# Designing a nanobody against a WapI family immunity protein

The target was a WapI family immunity protein from Bacillales.

Target sequence: MEDVNIIMNTETQCLIVEHLYTVENYLTFNIQVKSGGFAGQSNFCISKEKIGEIIQSLEEAYEKLSGRSQIDDYDSDAHLVIKATRLGKVTVSGQIGGSHQEHSMRFEFTSDQTVLERLINLFNVLIR

Starting nanobody (numbered sequentially along the chain, not by an antibody scheme): EVQLQESGGGLVQAGGSLRLSCAASGSSISNLAMGWYRQAPGKQREVVAVILAKGKTLYVDSVKGRFTISRDNAKNTVYLQMNSLKPEDTAVYYCNVGPTGGGVEAEWGKGTLVTVSS

Every structure and every effect on binding described here was predicted by computer, and none was measured.

1. The L52N variant's affinity for the target was estimated to be far lower than that of the parent, which at this point was the starting nanobody. Leu52, in the binder's CDR2, had rested against the target's Cys45 and Tyr74. With asparagine there, the binder could not be placed on the target with any certainty, so there were no new contacts to examine. Asparagine is close to leucine in size, but it ends in a polar amide that needs hydrogen-bond partners, and a cysteine and an aromatic ring probably offered it too little. Leu52 was retained.

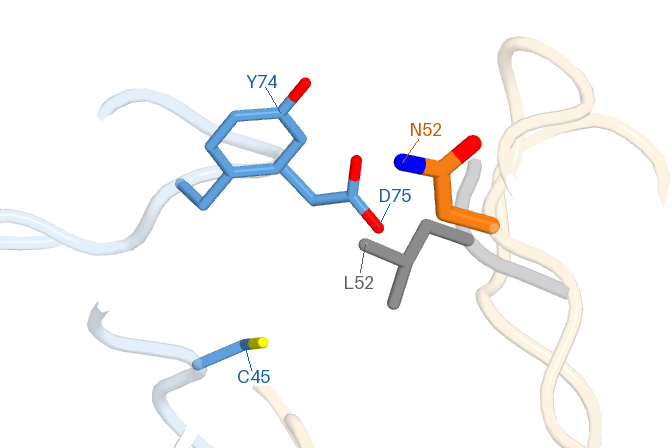
L52N, laid onto the earlier design's pose beside the target's Cys45, Tyr74 and Asp75, with the old side chain in gray, the new one in orange and the target's residues in blue. Each close-up shows one of several predicted models, with close polar atoms joined by dashes; the text goes by what most predictions agree on, which may be fewer bonds.

2. Set against the parent, the L58N variant was predicted to bind much more weakly. Leu58, also in CDR2, had lain across the target's Val23, Glu24 and Tyr26, and the variant gave no reliable model of the complex. A valine and a tyrosine ring present a largely nonpolar surface, which a leucine can shield from water. An amide presumably covered that surface less well and was more costly to bury. The parent stayed as it was.

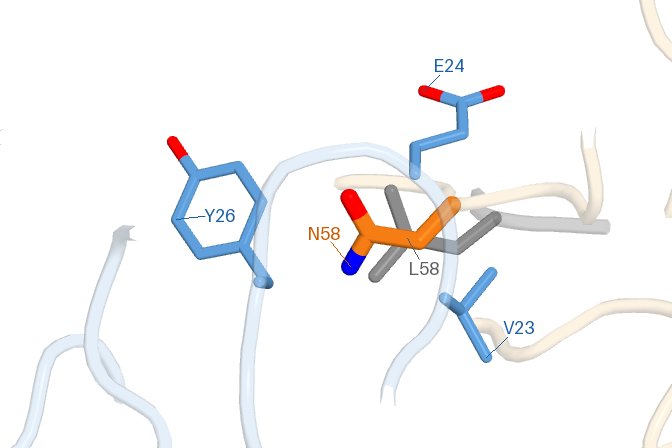
L58N, shown with the target's Val23, Glu24 and Tyr26.

3. With L58Y, binding was expected to decrease sharply relative to the parent. Again no dependable bound arrangement emerged to take the place of the leucine's contacts with the target's Val23, Glu24 and Tyr26. Tyrosine offers plenty of nonpolar surface, so a shortage of it was an unlikely cause. The replacement also brought a rigid ring and a hydroxyl at its tip, and this variant alone could not show which was responsible. It was not carried forward.

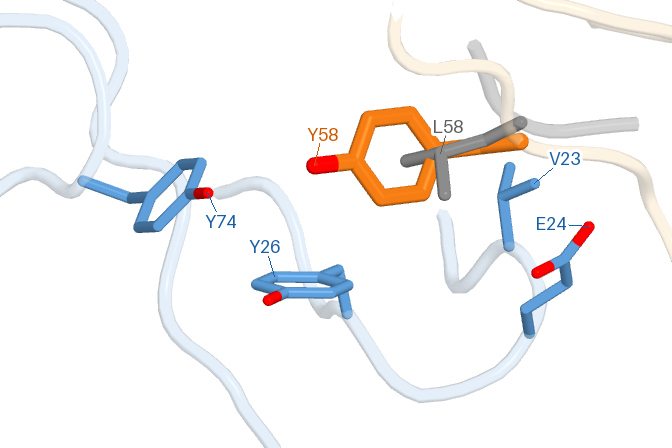
L58Y, shown with the target's Val23, Glu24, Tyr26 and Tyr74.

4. After K56Y, the binder was modelled as holding the target about as tightly as the parent did. Lys56 in CDR2 had leaned on the target's Tyr26, and the new tyrosine did the same. Elsewhere, the binder's Thr100 lost touch with the target's Asp75. Both the hydrocarbon stem of a lysine and an aromatic ring can lie against a tyrosine, which suggested that this position supplied surface and did not depend on a positive charge. With nothing gained, Lys56 stayed.

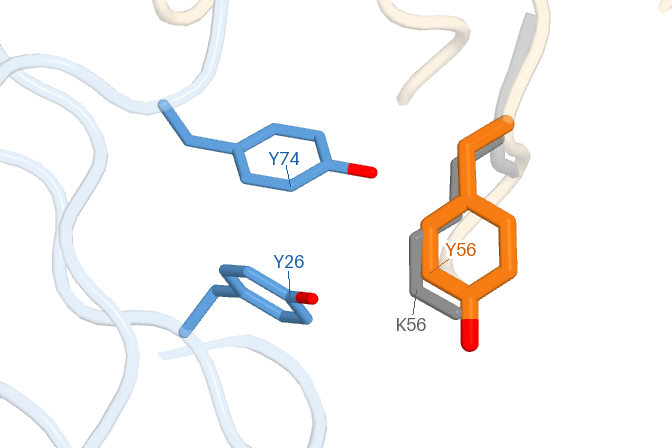
K56Y, shown with the target's Tyr26 and Tyr74.

5. The predicted verdict on A33P was an improvement. Ala33, in CDR1, had only grazed the target's Asp75, and proline came no further into contact. The differences lay elsewhere: the binder's Leu52 now also met the target's Asp75, while its Pro99 left the target's Thr28 and its Thr100 left Asp75. These shifts did not clearly account for the gain. Proline restricts the backbone, so it may have steadied the end of CDR1 and adjusted how the neighbouring loops sat. The A33P variant became the parent.

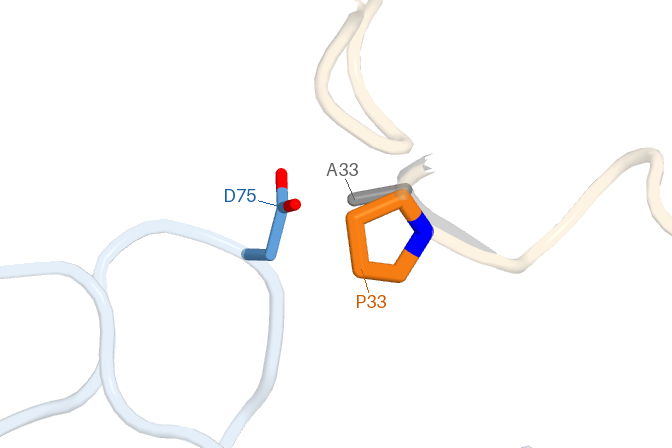
A33P, shown with the target's Asp75.

6. The affinity of the L52D variant was estimated to fall far below that of the new parent. Leu52 had been in contact with the target's Cys45, Tyr74 and Asp75, whereas the aspartate version yielded no trustworthy complex. A carboxylate is even harder to remove from water than an amide, and here it would also have lain near the negative charge of Asp75. Repulsion could not be the whole story at this position, since neutral asparagine had also fared badly. The loss of a well-fitting nonpolar side chain was the likelier common cause, and leucine was kept.

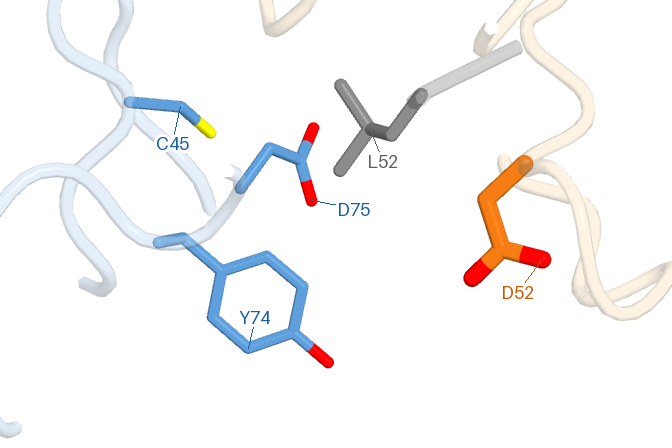
L52D, shown with the target's Cys45, Tyr74 and Asp75.

7. Compared with the parent, the P99R variant was predicted to bind more tightly. Pro99, in CDR3, had sat against Ser42 and Asn43 on a strand of the target. Arginine touched the target's Gln41 and hydrogen-bonded to it, and its backbone formed a hydrogen bond with the backbone of Asn43. The binder's Thr100 also came up against the target's Gln101. Unlike proline, arginine has a backbone NH to offer a strand, as well as a long side chain tipped with hydrogen-bond donors. Either feature could have contributed. The new parent carried A33P+P99R.

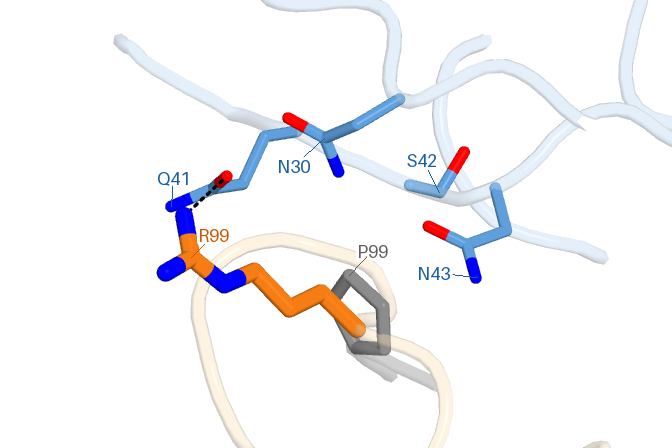
P99R, shown with the target's Asn30, Gln41, Ser42 and Asn43.

8. Once V104E was introduced, binding was expected to increase relative to the parent. Val104 in CDR3 had made only marginal contact with the target's Glu102, and the glutamate was just as marginally in touch with the target's Gln41. The binder's Arg99 gave up its hydrogen bond to Gln41, and in the resulting design it formed a salt bridge with the target's Glu18. The slight contacts of position 104 did not explain the gain. One possibility was that a charged residue suited this peripheral position and let CDR3 settle differently. The parent now carried A33P+P99R+V104E.

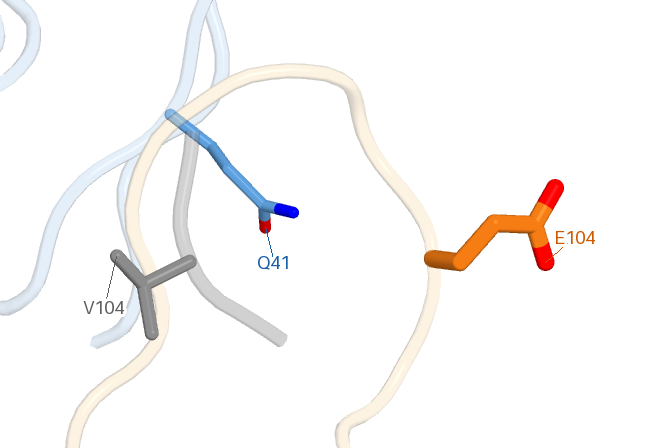
V104E, with the old binder laid onto the new pose and the target's Gln41 drawn.

9. After N31F, the binder's computed grip on the target was about the same as the parent's. Asn31 in CDR1 had lain against the target's His100 and hydrogen-bonded to that residue's backbone, while its own backbone bonded to the target's Gln101. Phenylalanine preserved the contact with His100 and the bond to Gln101, but its side chain could not make the bond to His100. Either that bond was worth little or the ring's larger surface made up for it. Asn31 remained in the parent.

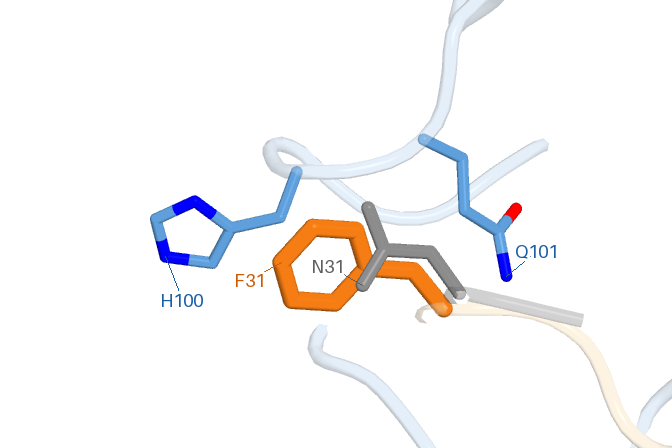
N31F, shown with the target's His100 and Gln101.

10. In the predictions, L32N amounted to a neutral change. Leu32 in CDR1 had touched the target's Gln101, whereas asparagine made no consistent contact with the target. Meanwhile the binder's Arg99 picked up contact with the target's Ser42. The same exchange of leucine for asparagine had been very damaging at positions 52 and 58, so a leucine's value evidently depended on its surroundings. Lying against a polar loop residue, Leu32 seemed to contribute little. The replacement was not adopted.

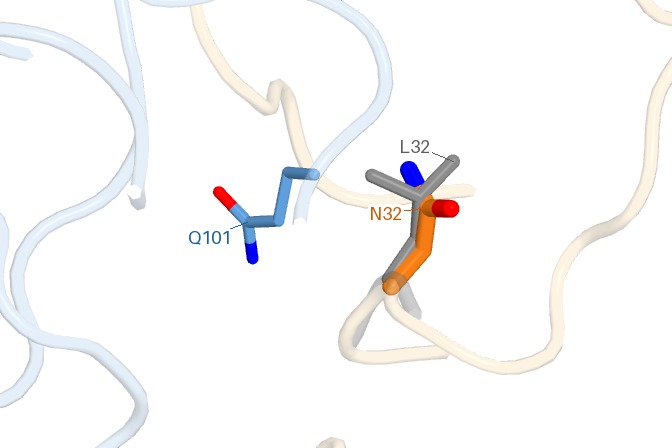
L32N, shown with the target's Gln101.

11. The L52F variant was estimated to have far lower affinity than the parent. Yet phenylalanine reached the same target residues as leucine, namely Cys45, Tyr74 and Asp75. The binder's Tyr37 even gained a hydrogen bond to the target's Tyr21, and its Lys54 gained contact with the target's Tyr74. The contacts therefore did not explain the loss. Taken with the asparagine and aspartate variants, the result suggested that the site needed the right size and shape as well as a nonpolar side chain, and that a broad, flat ring fitted poorly. Leu52 again stayed.

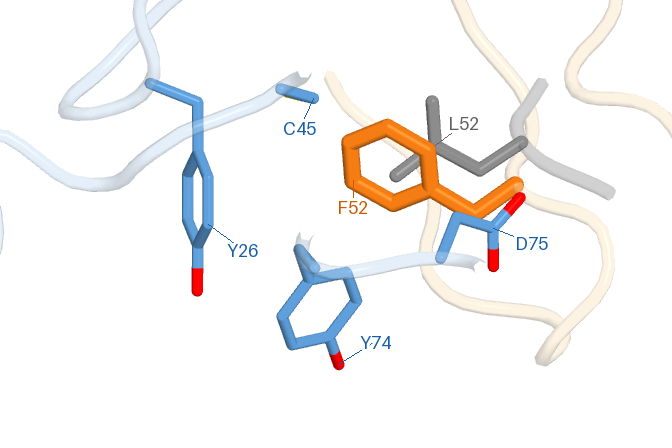
L52F, shown with the target's Tyr26, Cys45, Tyr74 and Asp75.

12. Against the parent, L58R was predicted to give much weaker binding. Where leucine had covered the target's Val23, Glu24 and Tyr26, arginine left the binder without a well-defined position on the target. The nearby Glu24 might look like a partner for a positive charge, but in the parent it already formed a salt bridge with the binder's Lys64 and a hydrogen bond with the backbone of the binder's Tyr59. Like asparagine and tyrosine, arginine probably brought a polar group to a patch better served by hydrocarbon. The parent was unchanged.

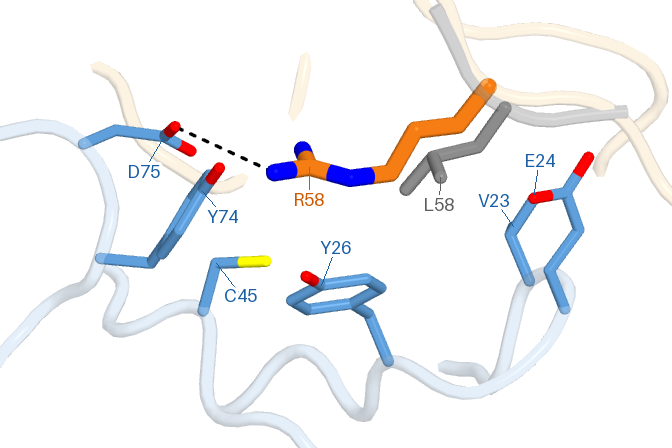
L58R, shown with the target's Val23, Glu24, Tyr26, Cys45, Tyr74 and Asp75.

13. With G98N, binding was expected to decrease relative to the parent. Gly98 in CDR3 had only brushed the target's Asn43. Asparagine added a hydrogen bond to the target's Tyr21, and the binder's Lys54 met the target's Tyr74, but the binder's Asn31 lost its hydrogen bonds to the target's His100 and Gln101. Making room for a side chain may have shifted the loops enough to loosen CDR1. A new hydrogen bond thus did not guarantee a better interface overall, and glycine was kept.

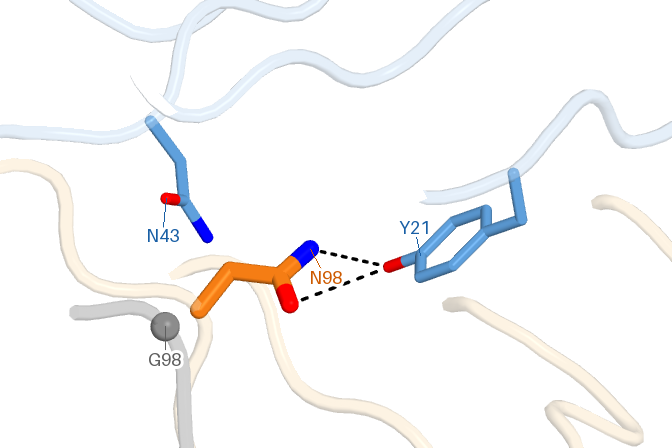
G98N, shown with the target's Tyr21 and Asn43.

14. After G101H, the binder was modelled as holding the target more loosely than the parent did. The binder's Gly101, in CDR3, had made a backbone-to-backbone hydrogen bond with the target's Gln41, and histidine scarcely reached that residue. The backbone bond between the binder's Arg99 and the target's Asn43 disappeared as well. Glycine can approach closely and adopt backbone angles that other residues find difficult, which probably let this stretch of CDR3 pair with the target's strand. The histidine was not carried forward.

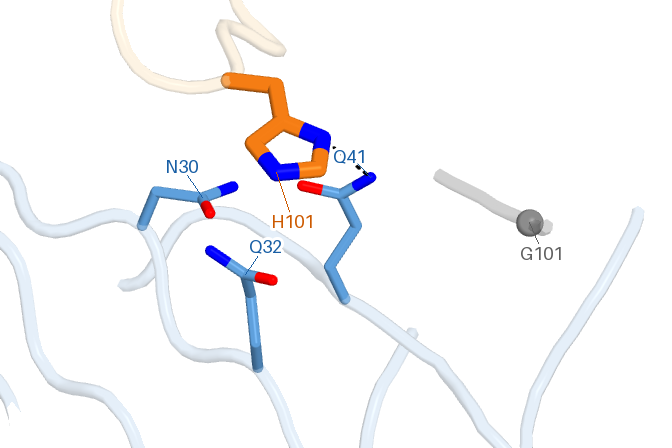
G101H, with the old binder laid onto the new pose and the target's Asn30, Gln32 and Gln41 drawn.

15. The computed outcome for R99Q was a large setback. In the parent, Arg99 had formed a salt bridge with the target's Glu18, lain against Asn30 and hydrogen-bonded through its backbone to Asn43. Glutamine retained only a faint contact with Asn43. The binder's Asn31 also lost its bonds to the target's His100 and Gln101, although the binder's Lys54 gained contact with the target's Tyr74. Glutamine has a backbone NH just as arginine does, so that group alone was apparently not enough. Arginine's charge and reach seemed to anchor the loop, and Arg99 was retained.

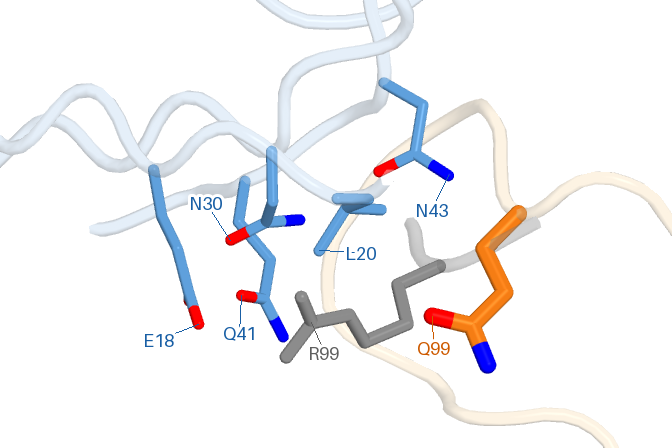
R99Q, shown with the target's Glu18, Leu20, Asn30, Gln41 and Asn43.

16. The L58F variant's affinity was estimated to be close to that of the parent. Phenylalanine kept leucine's contacts with the target's Val23, Glu24 and Tyr26 and extended to Cys45. The binder's Lys64 drew closer against the target's Glu24, while its Val47 lost contact with the target's Val23. Since a ring was tolerated here, the hydroxyl became the likelier reason for tyrosine's poor showing, although that variant had been made from an earlier parent. Phenylalanine offered no clear advantage, so Leu58 stayed.

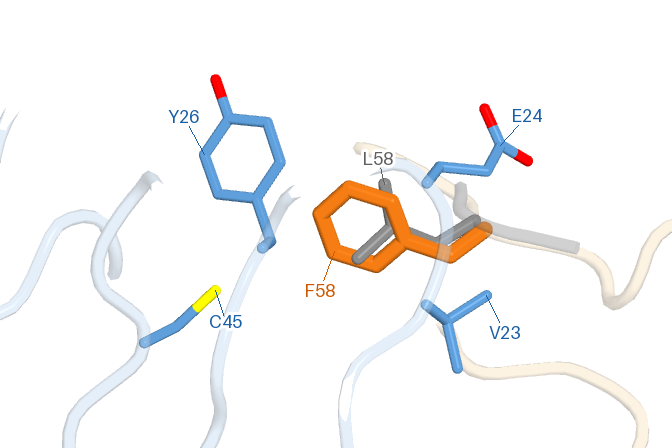
L58F, shown with the target's Val23, Glu24, Tyr26 and Cys45.

The best design overall carried A33P+P99R+V104E. It was predicted to bind far better than the starting nanobody, and its interface was modelled with confidence.

Final sequence: EVQLQESGGGLVQAGGSLRLSCAASGSSISNLPMGWYRQAPGKQREVVAVILAKGKTLYVDSVKGRFTISRDNAKNTVYLQMNSLKPEDTAVYYCNVGRTGGGEEAEWGKGTLVTVSS

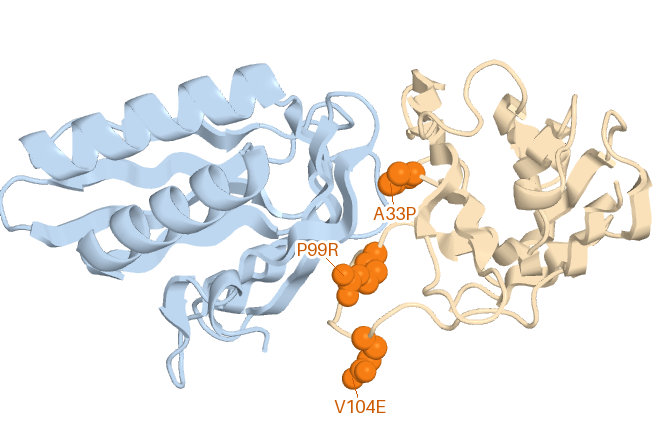
The whole final complex, with the target in pale blue, the binder in pale orange and the side chains that differ from the start as orange spheres.

For this target, the predictions favored a nonpolar footing from CDR2. Binder position 52 was best served by leucine against the target's Cys45, Tyr74 and Asp75, with asparagine, aspartate and the bulkier phenylalanine all to be avoided. Position 58, over the target's Val23, Glu24 and Tyr26, accepted leucine or phenylalanine but none of the side chains tried that carried a polar group. Around these, the binder's Tyr37, Val47, Val50 and Val60 covered the target's Tyr21 and Val23, the backbone of Ala53 and Lys54 bonded to the target's Asp75, and Lys64 paired with the target's Glu24, though none of these binder residues was varied.

In CDR3, the predictions favored arginine at position 99, within reach of the target's Glu18, and glycines at 98 and 101, which appeared to let the loop lie along the target's Gln41 to Asn43. Proline at 33 and glutamate at 104 helped despite little direct contact, while positions 31, 32 and 56 tolerated the replacements tried without benefiting. The changes to avoid were those that altered the fit at 52, added polarity at 58, took the arginine from 99 or crowded the backbone on either side of it.